User: A loop tryptophan stands out at this site on a nuclear transport factor 2 family protein from Curtobacterium. How does my 63-residue minibinder meet it?

Target: MTDAAVTRSTLPWAVDWSLNRTNAGDVQSVLETFAPGATVTHDGVELRNEIIGEFVQSPWFIAGYIHVPIRHWLRENDRWQVIVDMSGRHEDLRAEAGPFLFDFRLGPSGRITDLIITARSDSAAQTT

Starting binder: MSNLARALVDIAERRYRKTRDPELRRLLRDFVREMRRARDSEEARELAREFLRGLERLRRRSR

Co-folded model of the target and the binder:
Amino acid sequence: MTDAAVTRSTLPWAVDWSLNRTNAGDVQSVLETFAPGATVTHDGVELRNEIIGEFVQSPWFIAGYIHVPIRHWLRENDRWQVIVDMSGRHEDLRAEAGPFLFDFRLGPSGRITDLIITARSDSAAQTT
Amino acid sequence: MSNLARALVDIAERRYRKTRDPELRRLLRDFVREMRRARDSEEARELAREFLRGLERLRRRSR
Repeated sequence: MTDAAVTRSTLPWAVDWSLNRTNAGDVQSVLETFAPGATVTHDGVELRNEIIGEFVQSPWFIAGYIHVPIRHWLRENDRWQVIVDMSGRHEDLRAEAGPFLFDFRLGPSGRITDLIITARSDSAAQTT
Repeated sequence: MSNLARALVDIAERRYRKTRDPELRRLLRDFVREMRRARDSEEARELAREFLRGLERLRRRSR
């Protein structure tokens, strides 16, 4: 047990709150979980600055889905990996590849400094 | 087209309607056209990276 570790079975505030507030459509609360200068990377494409907020609000990306965290792991260096099952809120957002892996790195303030999102459907996403 | 690509196109179209900066308008328009023609996810990712680099370049120049 590390002296700085959050409990292994409990997600840190920023991780839990960002997912919960996304489901509630509360974009400002989602943005509050990010540290200044944070990045969000989706499948190798890095987003910064005001683009993050635009993505959080986008019905095609984060805001368009109901996010159900189904498994999570603590990694070293305040890094949390969460498997997120997602279902689209709109008919045009039928399930694509999924579930997704949300890979959170937290900074000293407990806010997200890096979030990496990949589609982790082993049978669908790996055929290319 | 991936959800990431759809989100970026939506963002680009929205910004295009808001800006009068011709250099930014050209970047936004070209991105939307190229992304609509992307043939696979690899091409879409590269287009997205180029677009985001272009946005960052223009953002830093305005400082």

Advisor: Binder helix 1 lies against that tryptophan, W60, and target F55, while helix 3 covers target V45, L47 and I51. All structures and binding effects here are computed, not measured. Each mutant is built from the best binder so far, the parent sequence.

User: With L8F/R15K/R59M, would you predict a stronger or weaker binder?

Advisor: Far weaker. Binder F8 adds target V45 to its F55 contact, and M59 settles against target E50. But K15 bridges only to target E54, where arginine also reaches E50. The binder shifts, and its L4 leaves target F55. No single mutation can be blamed.

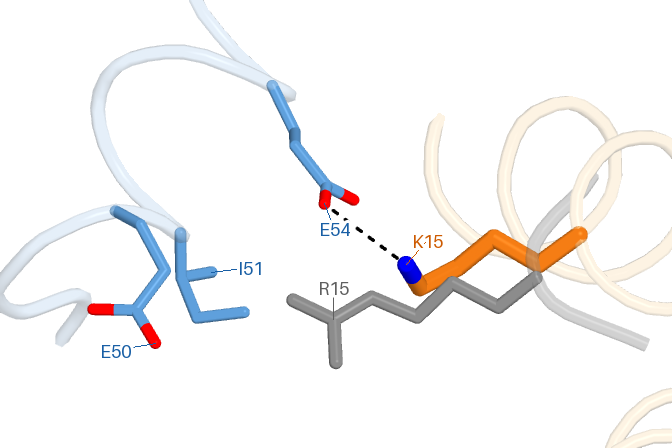
R15K, with the old side chain gray, the new one orange, and target E50, I51 and E54 blue. The close-ups each come from a single predicted structure, whose polar contacts are dashed; the discussion ignores those that don't recur across predictions.

User: Does N3I bring stronger predicted binding than the parent sequence?

Advisor: Yes, stronger. In helix 1, asparagine hydrogen-bonds to target Y65 and the W60 backbone. Isoleucine instead nestles against target H42, Y65 and F100, rings that plausibly suit a nonpolar side chain. Binder L4 also gains target L47, and binder R49 gains target V45. N3I is carried forward.

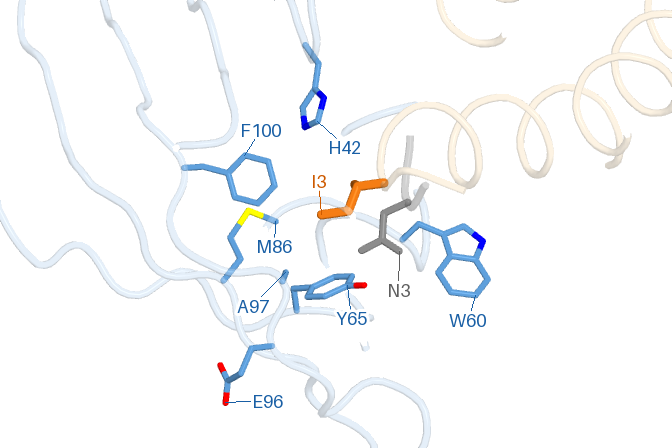
N3I among target H42, W60, Y65 and F100.

User: I'm considering ordering R33E. Is it expected to bind better or worse?

Advisor: Neither; about the same. This helix 2 position makes no lasting target contact with either charge, and the parent sequence stays.

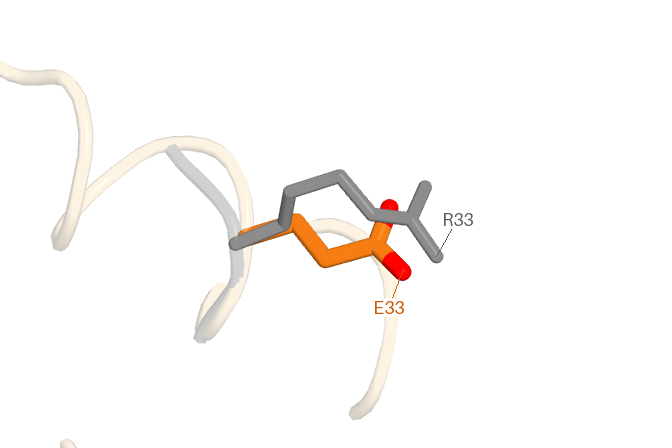
R33E, with no target residue close enough to draw.

User: Would L4Y/R6E/D10L make a stronger or weaker binder in the predictions?

Advisor: Much weaker. In the parent sequence, L4 sits among target H42, V45, L47 and F55, while R6 and D10 rest on target W60 and P59. The mutant cannot be placed reliably, so its contacts are unknown. Tyrosine may be too large for leucine's niche, though the other mutations could also matter.

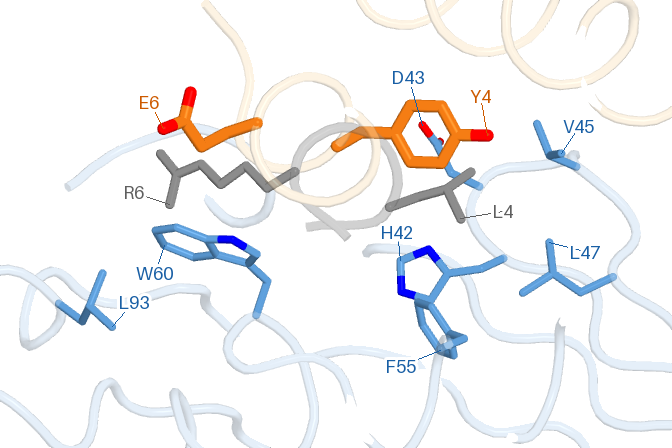
L4Y/R6E laid onto the earlier pose, near target H42, V45, F55 and W60.

User: Does L4I/L8R/I11V strengthen modelled binding?

Advisor: No, it weakens sharply, and no dependable arrangement emerges. These helix 1 mutations reshape L4 in its niche, put a charge where L8 grazes target L47, and shorten I11 beside target E54. Any of them might disturb the largely nonpolar fit.

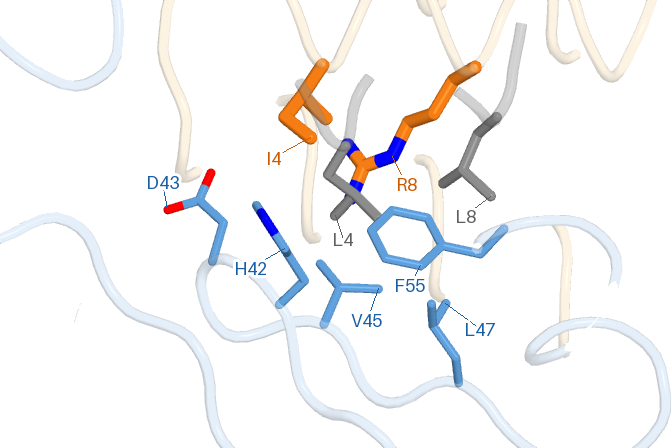
L4I/L8R laid onto the earlier pose, near target V45, L47 and F55.

User: If I order D10Q/I11F/R14D, should I expect better or worse binding?

Advisor: Far worse. Binder position 10 moves from target P59 to W60, F11 adds target I51 to its E54 contact, and position 14 loses a glancing touch on target P59. Target E50 swaps its salt bridge from binder R15 to R59. Losing the R15 bridge may hurt, but the contacts don't single out a cause.

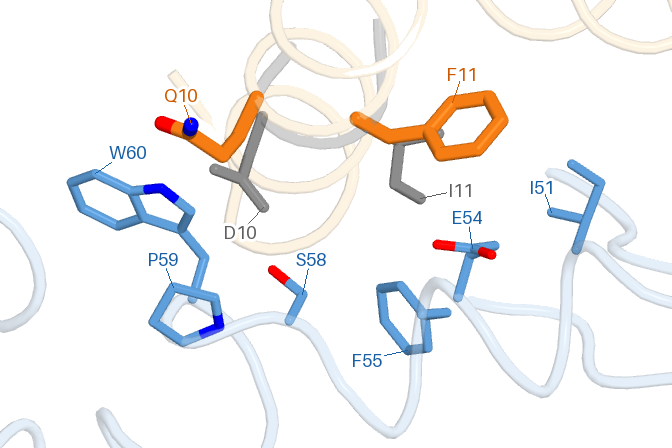
D10Q/I11F beside target I51, E54, P59 and W60.

User: With I3E, would you call the predicted binding stronger or weaker?

Advisor: Neither; it is comparable. Glutamate gives up target H42, Y65 and F100 for contact with F61 and a salt bridge to R94, while binder L4 loses target L47. The charge pair may compensate for lost packing. The parent sequence keeps I3.

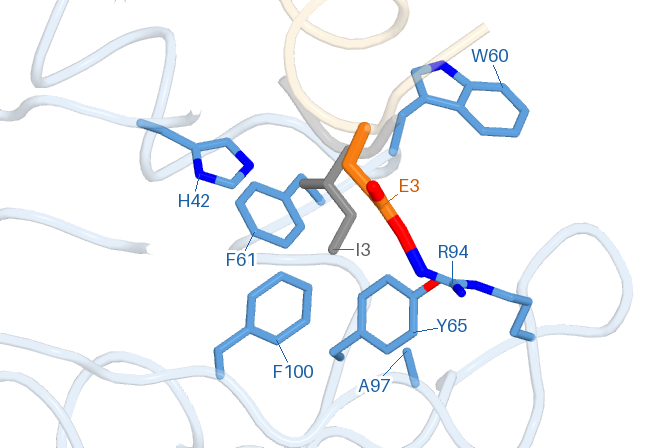
I3E with target F61, Y65, R94 and F100.

User: Does A48E improve computed binding over the parent sequence?

Advisor: No, binding weakens. Both side chains touch target V45 from helix 3, but binder R45 loses its salt bridge to target D43, and binder I3 loses target H42. A larger, acidic residue probably fits poorly against a valine with an aspartate nearby.

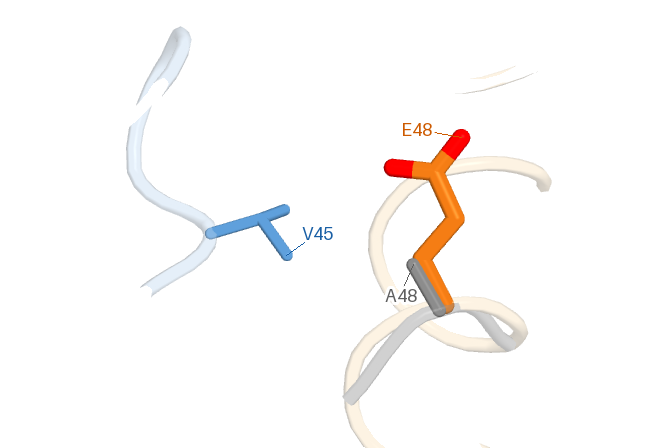
A48E beside target V45.

User: I'm weighing R59I. Is its predicted binding better or worse?

Advisor: About the same, so it isn't kept. Late in helix 3, arginine only brushes target N49 and E50, and isoleucine only brushes E50, so little seems at stake.

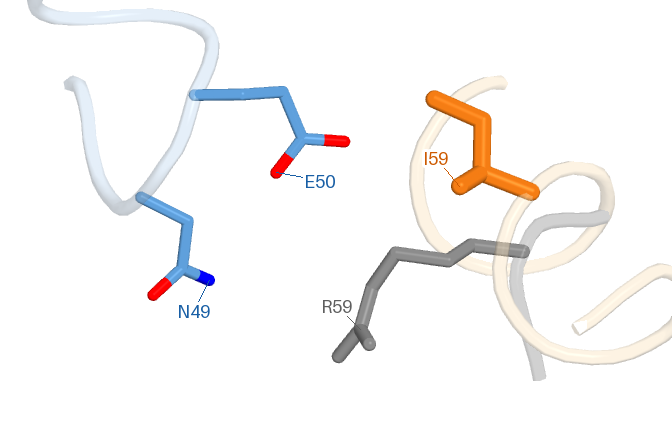
R59I near target N49 and E50.

User: Would you expect M1P/L24E/L28S to bind more strongly or more weakly?

Advisor: More strongly, and all three mutations join the parent sequence. Neither the binder's first residue nor these two helix 2 positions steadily contact the target, before or after, and binder I3 loses target H42. The contacts don't explain the gain.

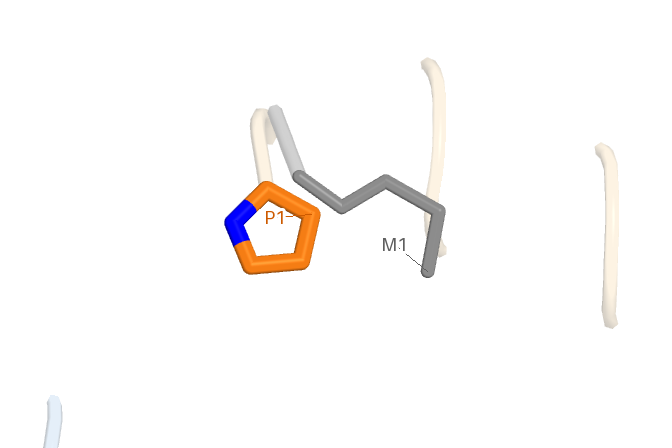
M1P, with no target residue within drawing range.

User: Does R6S bring stronger modelled binding?

Advisor: No, it roughly matches the parent sequence, which stays. Serine in helix 1 still touches target W60 but lacks arginine's salt bridge to target D92, while binder I3 gains target F55. That bridge appears dispensable.

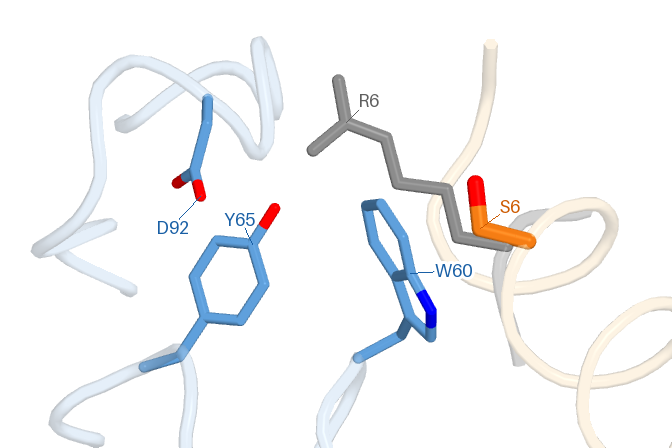
R6S with target W60, Y65 and D92.

User: Before I order L52Y, is it predicted to bind better or worse?

Advisor: Far worse. Leucine in helix 3 fits against target L47 and I51, whereas the mutant has no trustworthy placement. This aliphatic patch probably cannot accommodate tyrosine's larger ring and hydroxyl.

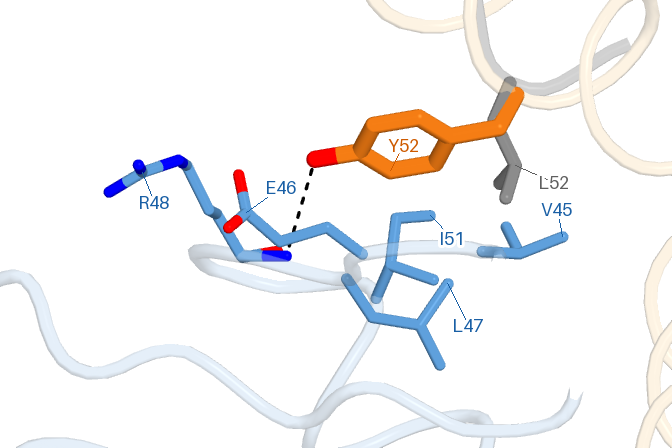
L52Y near target V45, L47 and I51.

User: If D10L/I11D/E56N were made, would computed binding be stronger or weaker?

Advisor: Much weaker, with the binder's position left uncertain. In the parent sequence, D10 meets target P59, I11 lies against target E54 and F55, and E56 skims target N49. Aspartate at 11 would face an acid and an aromatic ring, a plausible mismatch, though it isn't tested alone.

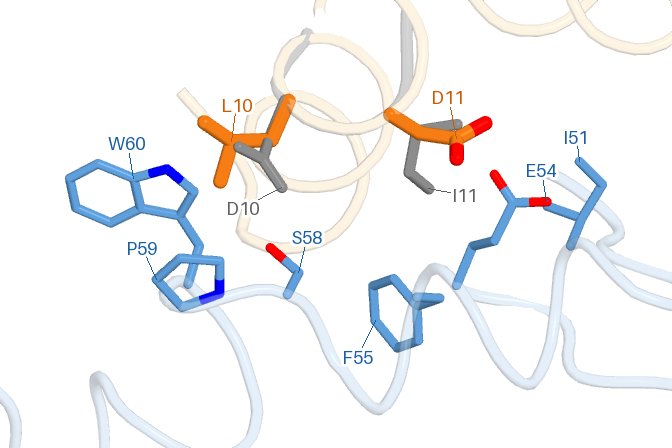
D10L/I11D laid onto the earlier pose, near target E54, F55 and P59.

User: Does R6E/D10E/R45I strengthen predicted binding?

Advisor: No, it weakens. The new side chains still touch target W60, P59 and V45, respectively, but the salt bridges from binder R6 to target D92 and binder R45 to target D43 disappear. Since R6S tolerates losing the first, suspicion falls on the second, or on added negative charge facing an acidic site.

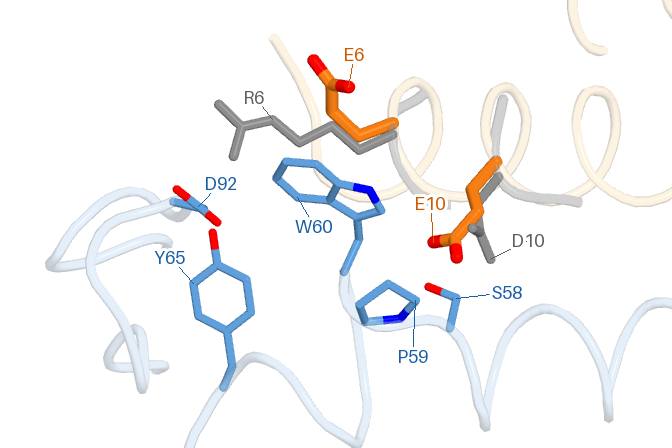
R6E/D10E with target P59, W60 and D92.

User: What about ordering D10E alone: is binding expected to be better or worse?

Advisor: Neither; about the same, so D10 stays. Both acids lean on target P59 from helix 1, and this mutation alone seems unlikely to explain the preceding drop.

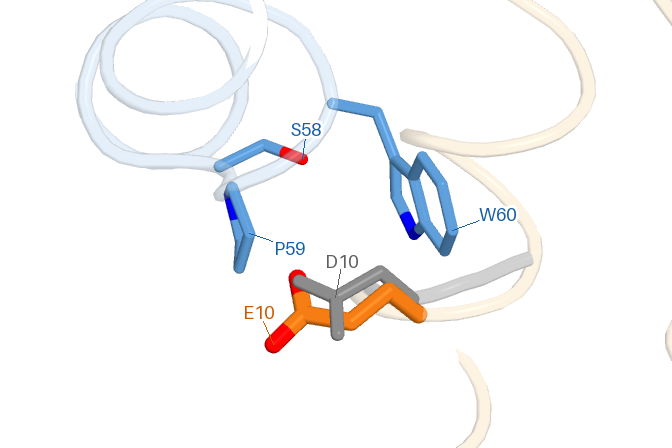
D10E beside target S58, P59 and W60.

User: Would D40S give a stronger or weaker binder, as modelled?

Advisor: A comparable one, and it isn't adopted. Neither aspartate nor serine in this binder loop holds a contact with the target.

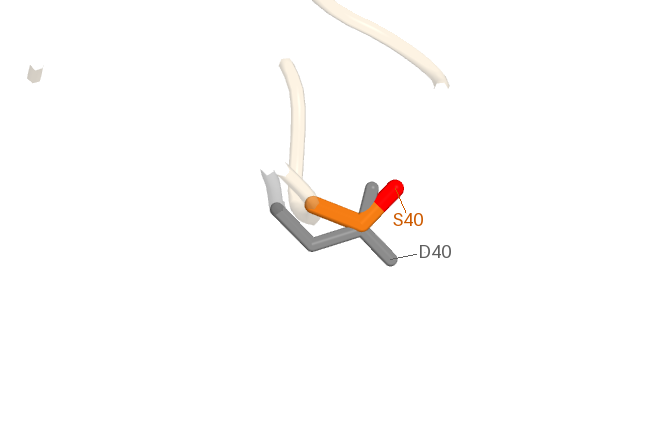
D40S, with no target residue near enough to show.

User: Does R49K bring stronger computed binding than the parent sequence?

Advisor: No, about equal, so R49 remains. Lysine in helix 3 keeps the contact with target V45 but drops arginine's hydrogen bond to the target G44 backbone, suggesting that this bond adds little.

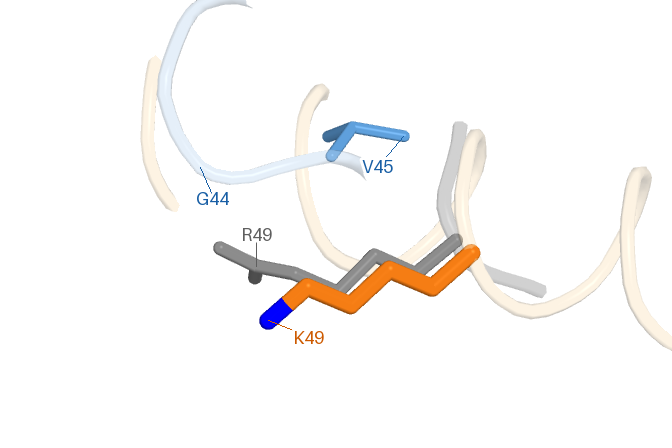
R49K beside target G44 and V45.

User: I might order I3A/D10Q/S62R. Is predicted binding better or worse?

Advisor: Worse. Alanine touches target F61 instead of Y65 and F100, and binder L4 loses target L47. Binder Q10 keeps target P59, adding W60 and a hydrogen bond to S58, and binder L55 gains target I51. Position 62 in helix 3 stays unengaged. Alanine may lose isoleucine's packing without glutamate's compensating bridge, but D10Q also appears in an earlier weaker mutant, so the cause is uncertain.

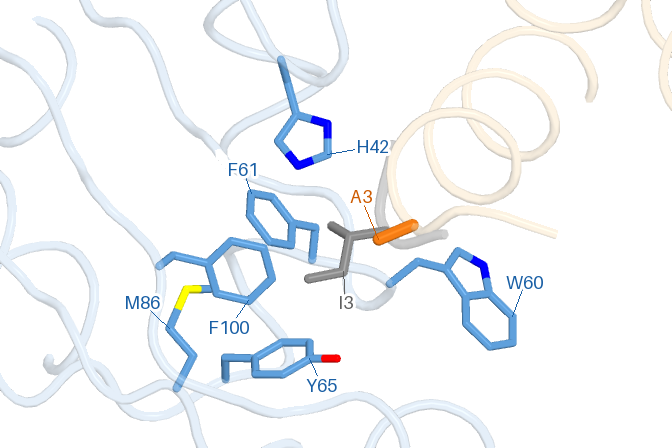
I3A among target F61, Y65 and F100.

User: Which design comes out best, and what does this target want?

Advisor: The best carries M1P/N3I/L24E/L28S and is predicted to bind far better than the start, with a confidently modelled interface.

Its sequence: PSILARALVDIAERRYRKTRDPEERRLSRDFVREMRRARDSEEARELAREFLRGLERLRRRSR

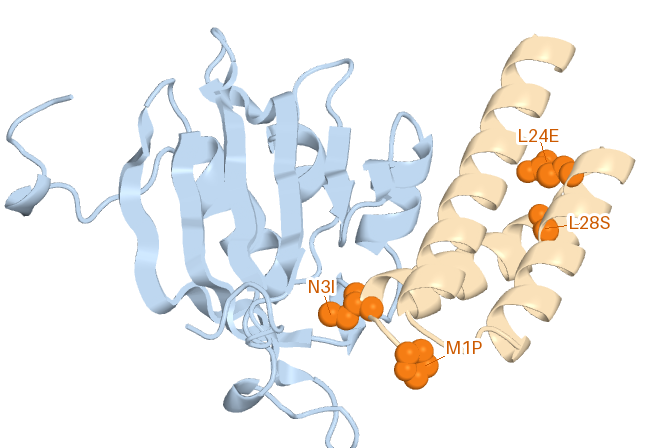
The final complex, with the target pale blue, the binder pale orange, and M1P/N3I/L24E/L28S as orange spheres.

The predictions favor a nonpolar core on binder helices 1 and 3. That means I3 against target Y65 and F100, L4 among target H42, V45, L47 and F55, A7 and I11 on target F55, a small A48 on target V45, and L52 against target L47 and I51. Glutamate is a comparable alternative at binder position 3.

Around this core, they favor positive side chains facing the target's acids, especially binder R15 toward target E50 and E54 and binder R45 toward target D43, although neither is tested alone. Binder positions 6, 49 and 59 tolerate serine, lysine and isoleucine, respectively. M1P/L24E/L28S is favored as a set, for reasons the contacts don't reveal.

The predictions argue against tyrosine at binder position 52 and glutamate at 48. Less certainly, because those mutations come in groups, they also disfavor reshaping L4, adding bulk or charge at binder positions 8 and 11, and shrinking I3 to alanine.